The target is a TlpA family protein disulfide reductase from Rhodobacterales.

Target sequence: MCRRSVLVGLAMPYLATPAEARPPFRLRSDPQQLLSPPILDEKGTTRYLDDFAGRVILLNIWATWCPPCREEMPMLERLEKRLGGADFAVLPLCIDDAGIGRGRQFYDEIGLDALPLYWAEPLRVQLALAFIGLPTTLLIDRQSREIGRLQGPFAWDSDDAVEQIVGAF

Starting minibinder sequence: MRIKYRRIDKPLHFYFEDLEGRRVILAVRGVSEEEVELIKKIGEFFKRLYDEAESLEEQRRVFEEFKELVKRLGLMFWIIYENQ

All structures and effects described here come from a prediction model, and real binding may differ.

The first mutant was D9E/F77R. In the binder, loop residue D9 grazed the target's D97, A98 and R102, while strand residue F77 lay against target I132. The pair was predicted to be strongly deleterious, and the model could not place the binder reliably. A charged arginine may suit the nonpolar I132 poorly, though the longer acid at position 9 could also have contributed.

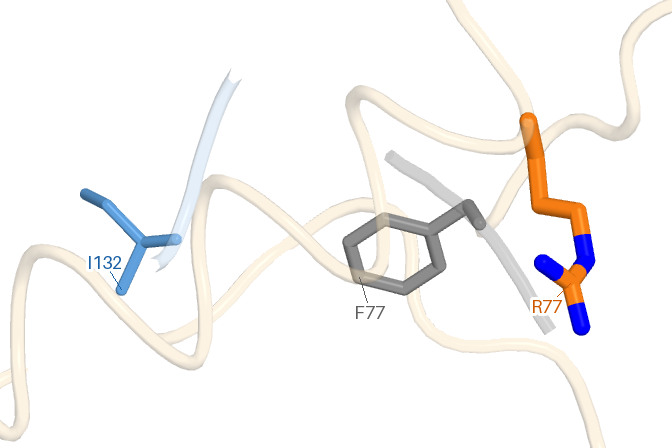
F77R beside target I132, with the old side chain in gray, the new one in orange and target residues in blue. In every panel, a dashed line is a polar contact in that particular model; only those that persist from model to model count as bonds in the text.

A27V/Y81W enlarged two binder strand residues. A27 touched target W65, while Y81 contacted target G133 and Q151 and shared a backbone hydrogen bond with L134. This mutant ranked far worse than the starting design. No dependable binding mode emerged, perhaps because one or both sites lacked room for extra bulk.

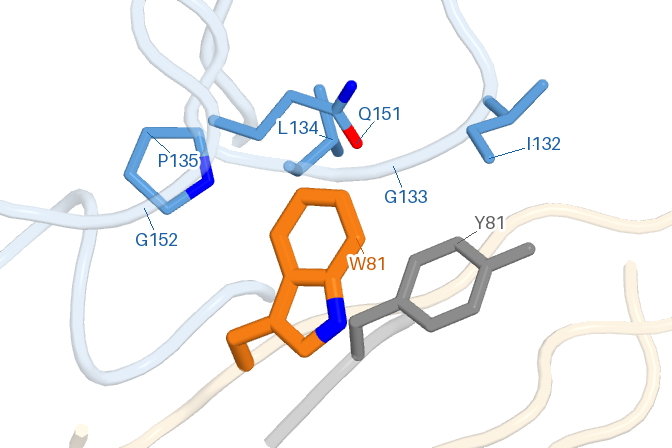
Y81W among target I132, G133, L134 and Q151.

D9W/Y81N put a large ring on the binder loop near target R102 and a small amide in place of the tyrosine resting on G133 and Q151. Predicted binding was greatly reduced, and the binder's position was again uncertain. Asparagine would cover much less of that surface, and tryptophan might have crowded the loop.

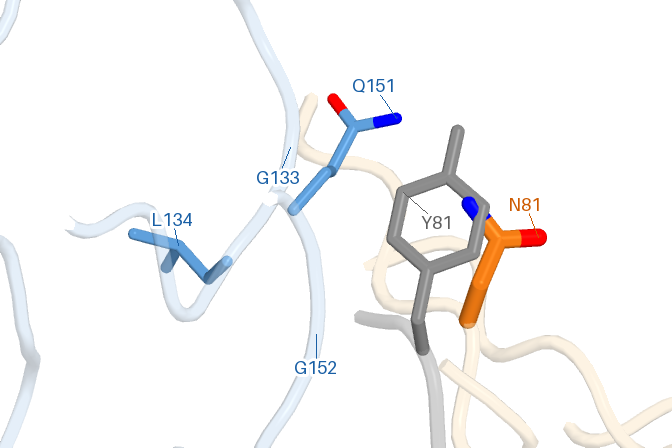
Y81N laid onto the earlier design's pose, near target G133, L134 and Q151.

I8Y/Y81F changed a binder loop residue with no consistent target contact and removed the hydroxyl from the ring beside target G133 and Q151. It was predicted to be beneficial and became the current lead. F81 kept the tyrosine's contacts and added target I132, while Y8 made no stable contact. Elsewhere, binder H13 moved from target W65 to P67, K10 left W65, and F77 left I132. A purely nonpolar ring plausibly suited the isoleucine better, although the two edits were not tested apart.

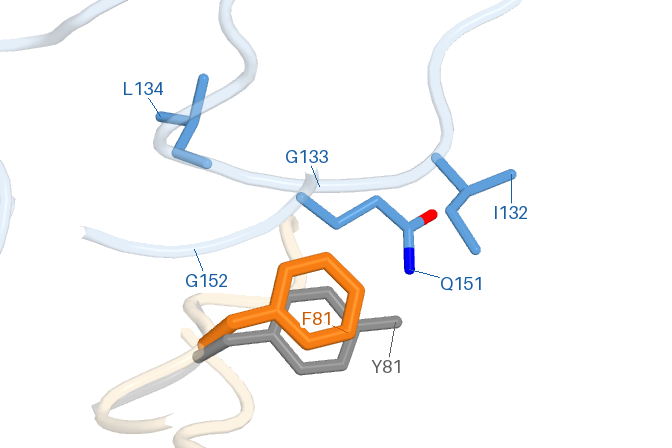
Y81F with target I132, G133, L134 and Q151.

In P11V/R29K, the edits fell on binder strand residues P11, which touched target W65, and R29, which formed a salt bridge with target D97. Predicted binding was improved, so both edits entered the current lead. V11 stayed against W65, and K29 kept the salt bridge while also reaching that tryptophan. Binder R6 joined them, although F81 lost its contact with I132. Valine generally suits a strand better than proline, and lysine can lay its carbon chain along an aromatic ring, so either could have helped.

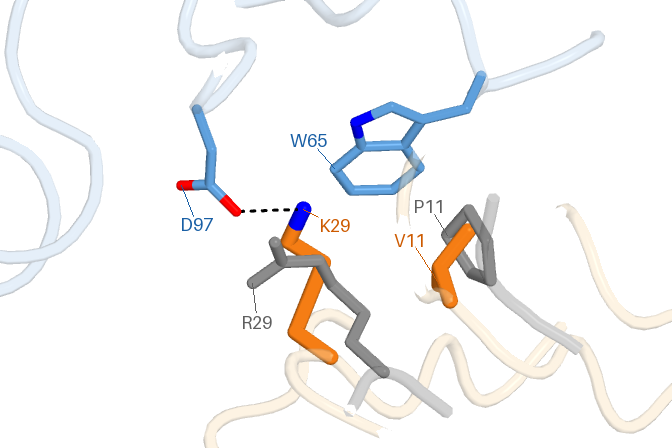
R29K and P11V with target W65 and D97.

E20N/A27S/L75F altered two binder loop residues that had no lasting target contact, along with A27, which sat against target W65. The mutant was superior by the score and took over as the current lead. N20 and F75 made no regular contacts, and S27 only brushed W65. Nearby, binder I80 gained target L134, F81 regained I132 and H13 returned to P67, while M76 lost its hold around P122. The edited residues' own contacts did not explain the gain, which may have come from a small adjustment in how the binder sat.

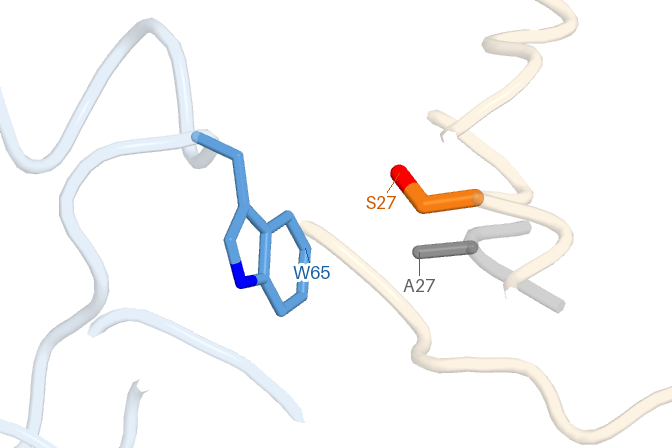
A27S next to target W65.

Y15E/Q84E introduced two acids. Binder Y15 had lightly touched target P67, and the terminal Q84 lay against target L150 and hydrogen-bonded to the backbone of P153. The edits were predicted to diminish binding sharply, leaving no trustworthy placement. Glutamate normally cannot donate a hydrogen bond as glutamine does, and a charge may have been unwelcome beside either nonpolar patch.

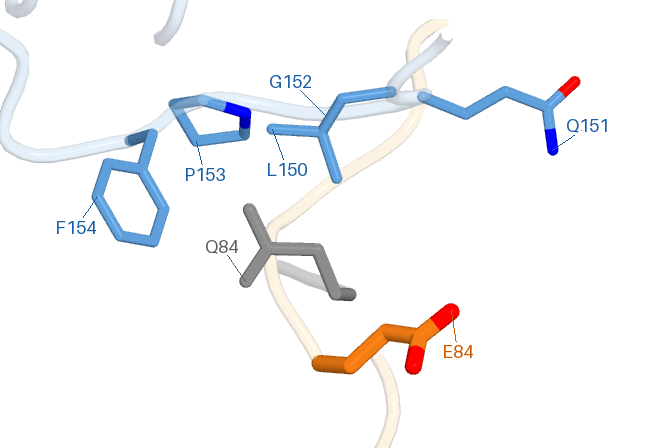
Q84E laid onto the earlier design's pose, near target L150, Q151 and P153.

R6M/D9L/E82L replaced three charged binder residues with hydrophobic ones. R6 touched target W65 close to the like-charged R70 and R102. D9 by now touched W65 too and formed a salt bridge with R102, despite the nearby acid D96, while E82 skimmed target P68 and P153. The mutant ranked far below the current lead. L9 and L82 met W65 and P68 respectively, but the salt bridge was gone, M6 scarcely reached W65, and binder V11 and H13 lost contact with it. Relieving charge repulsion apparently did not make up for these losses.

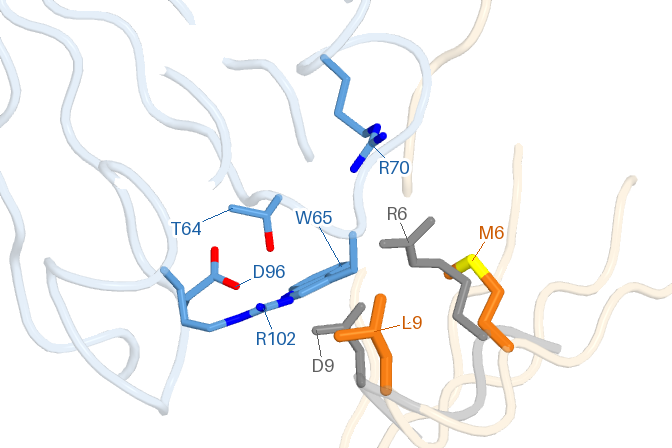
D9L and R6M with target W65, R70, D96 and R102.

F81L/E82D trimmed the binder ring lying on target I132, G133 and Q151, and shortened the acid at the edge of P68 and P153. Predicted binding fell steeply. L81 kept the backbone bond to target L134 and touched Q151 and G152, but no longer covered I132 or G133. Binder H13 and I25 also left P67, and Q84 left L150. Leucine may have been a poor substitute for a flat ring, though the aspartate's share was unresolved.

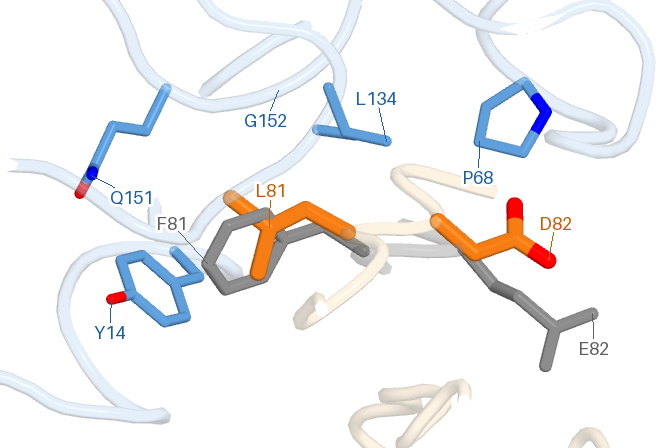
F81L and E82D, with the old binder laid onto the new pose, near target P68, L134, Q151 and G152.

V11L/E82F enlarged the binder valine on target W65 and made the acid near P68 aromatic. It was far inferior by the score. L11 still touched W65, F82 rested on target P67 and P68, and binder residues 77 to 79 gained contacts with I132. However, binder H13 lost both its side-chain contact with W65 and its hydrogen bond to that residue's backbone. The added hydrophobic contact may have come at the cost of a better fit around the tryptophan.

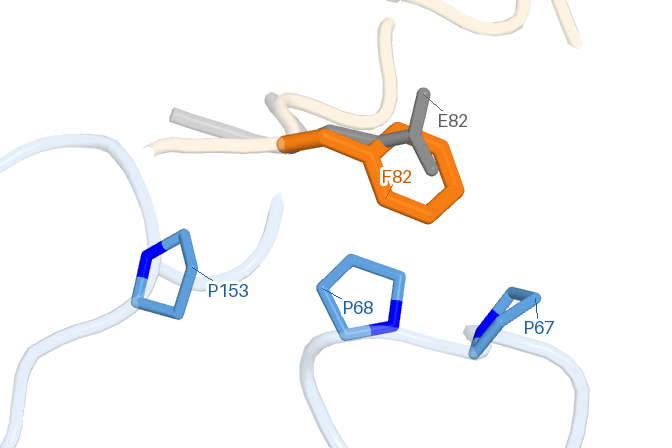
E82F against target P67, P68 and P153.

Y8R/F81L/E82R changed binder Y8, which had come to lie against target R102, together with F81 on the I132 patch and E82 near P68. The combination was predicted to be highly deleterious, and the model settled on no reliable complex. R8 would have brought a positive charge toward R102, and L81 again removed the aromatic ring, but the three effects could not be separated.

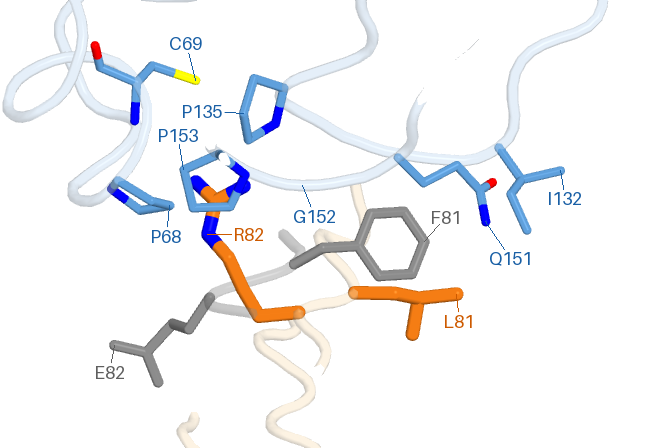
F81L and E82R laid onto the earlier design's pose, near target P68, I132, Q151 and P153.

S27T/F81Y added a methyl group to the binder serine skirting target W65 and restored the hydroxyl on the ring touching I132, G133 and Q151. The mutant ranked much worse. The binder shifted, with Y81 trading I132 for G152 and R6 leaving W65, while T27 made only glancing contact. This fitted the earlier hint that phenylalanine was preferred at 81. Threonine is branched like the valine tried at 27, however, so crowding there was also possible.

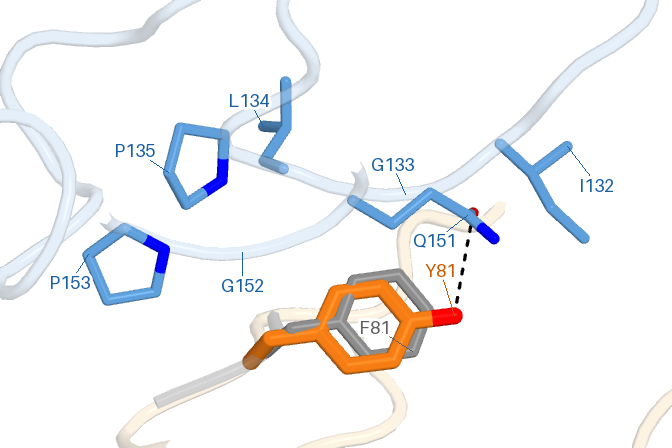
F81Y with target I132, G133, L134, Q151 and G152.

R6L/Y15H replaced the binder arginine on target W65, near R70 and R102, and the tyrosine at the fringe of P67. Predicted binding was reduced, though less severely than with the other rejected mutants. L6 kept the W65 contact without the charge repulsion, but H15 had no persistent partner. Binder F77 and W78 gained target I132, while H13 lost P67, I80 lost L134 and F81 lost I132. Those lost contacts had appeared when the current lead was adopted, which suggests that they mattered.

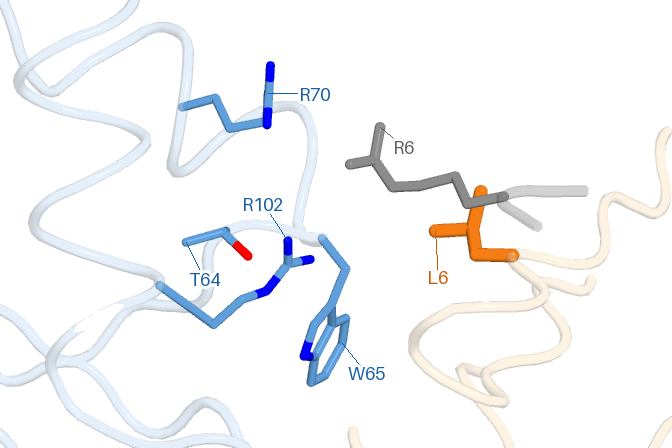
R6L with target W65, R70 and R102.

I3E/R22N/W78E combined edits at two binder strand positions lacking regular target contacts with one at W78, which nestled among target W65, I95, Q126, F131 and L134. It was predicted to diminish binding drastically, and no credible docking was found. Putting a charge into this largely hydrophobic pocket was the likeliest cause, although the other edits could have disturbed the binder's fold.

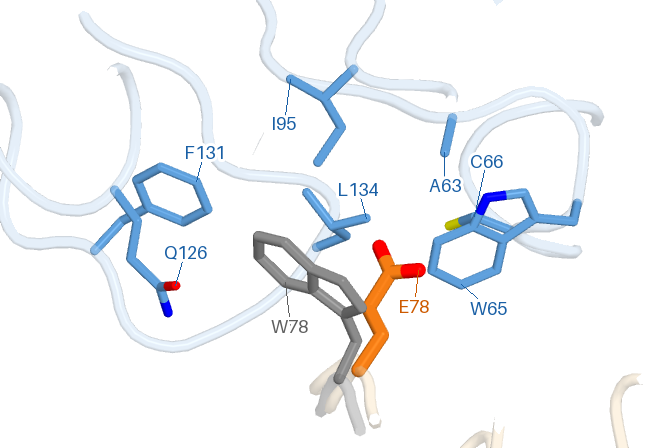
W78E laid onto the earlier design's pose, among target W65, I95, Q126, F131 and L134.

D9L/E82A removed the binder acid paired with target R102 and the one bordering P68 and P153. This mutant ranked far worse than the current lead. A82 kept similarly faint contacts, but L9 had no salt bridge and hardly met W65. Binder R6 lost W65 and Y8 lost R102, suggesting that D9 helped hold this stretch against the target. Every edit tried at 82 had also fared badly, however, and none was tested alone.

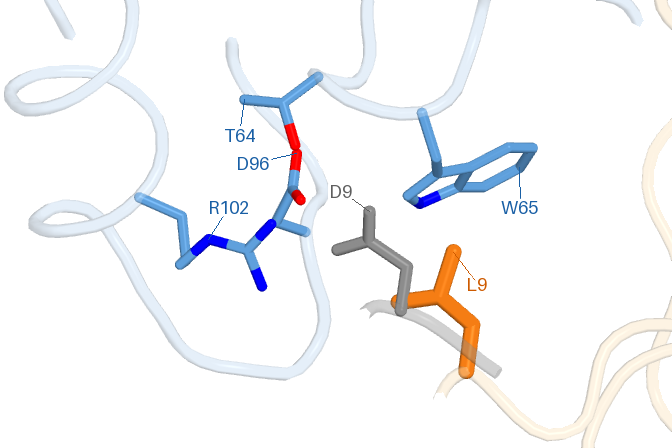
D9L with target W65, D96 and R102.

The best design overall was the lead established by E20N/A27S/L75F, which also carried I8Y/Y81F and P11V/R29K. It ranked far better than the start, with a confidently predicted interface.

Final sequence: MRIKYRRYDKVLHFYFEDLNGRRVILSVKGVSEEEVELIKKIGEFFKRLYDEAESLEEQRRVFEEFKELVKRLGFMFWIIFENQ

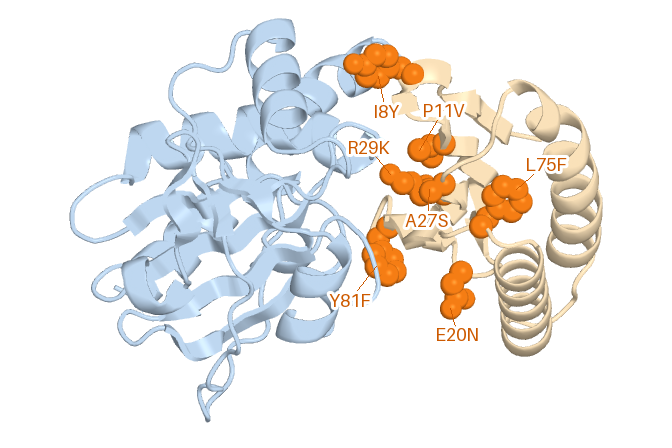
The final complex, with the target in pale blue, the binder in pale orange and side chains that differ from the start as orange spheres.

For this target, the predictions favored a binder strand that hydrogen-bonded to target L134 through the backbones of residues 79 and 81 and carried large nonpolar side chains. Binder W78 filled the pocket by target I95 and F131, I80 covered C66 and P68, and phenylalanine at 81 reached I132, G133 and Q151. Target W65 was a second focus, surrounded by binder R6, D9, V11, H13 and K29, with a small residue at 27, while H13 and I25 covered P67. Polar contacts completed the site, with an acid at binder position 9 for target R102, a base at 29 for D97, and glutamine at 84 for the P153 backbone.

The predictions disfavored mutants that put charge at binder positions 77, 78 or 84, branching at 27, or tryptophan, leucine or asparagine at 81, as well as those replacing R6, D9, Y15 or E82. Because edits always came in groups, these preferences were inferred from combinations and were not established for any single residue.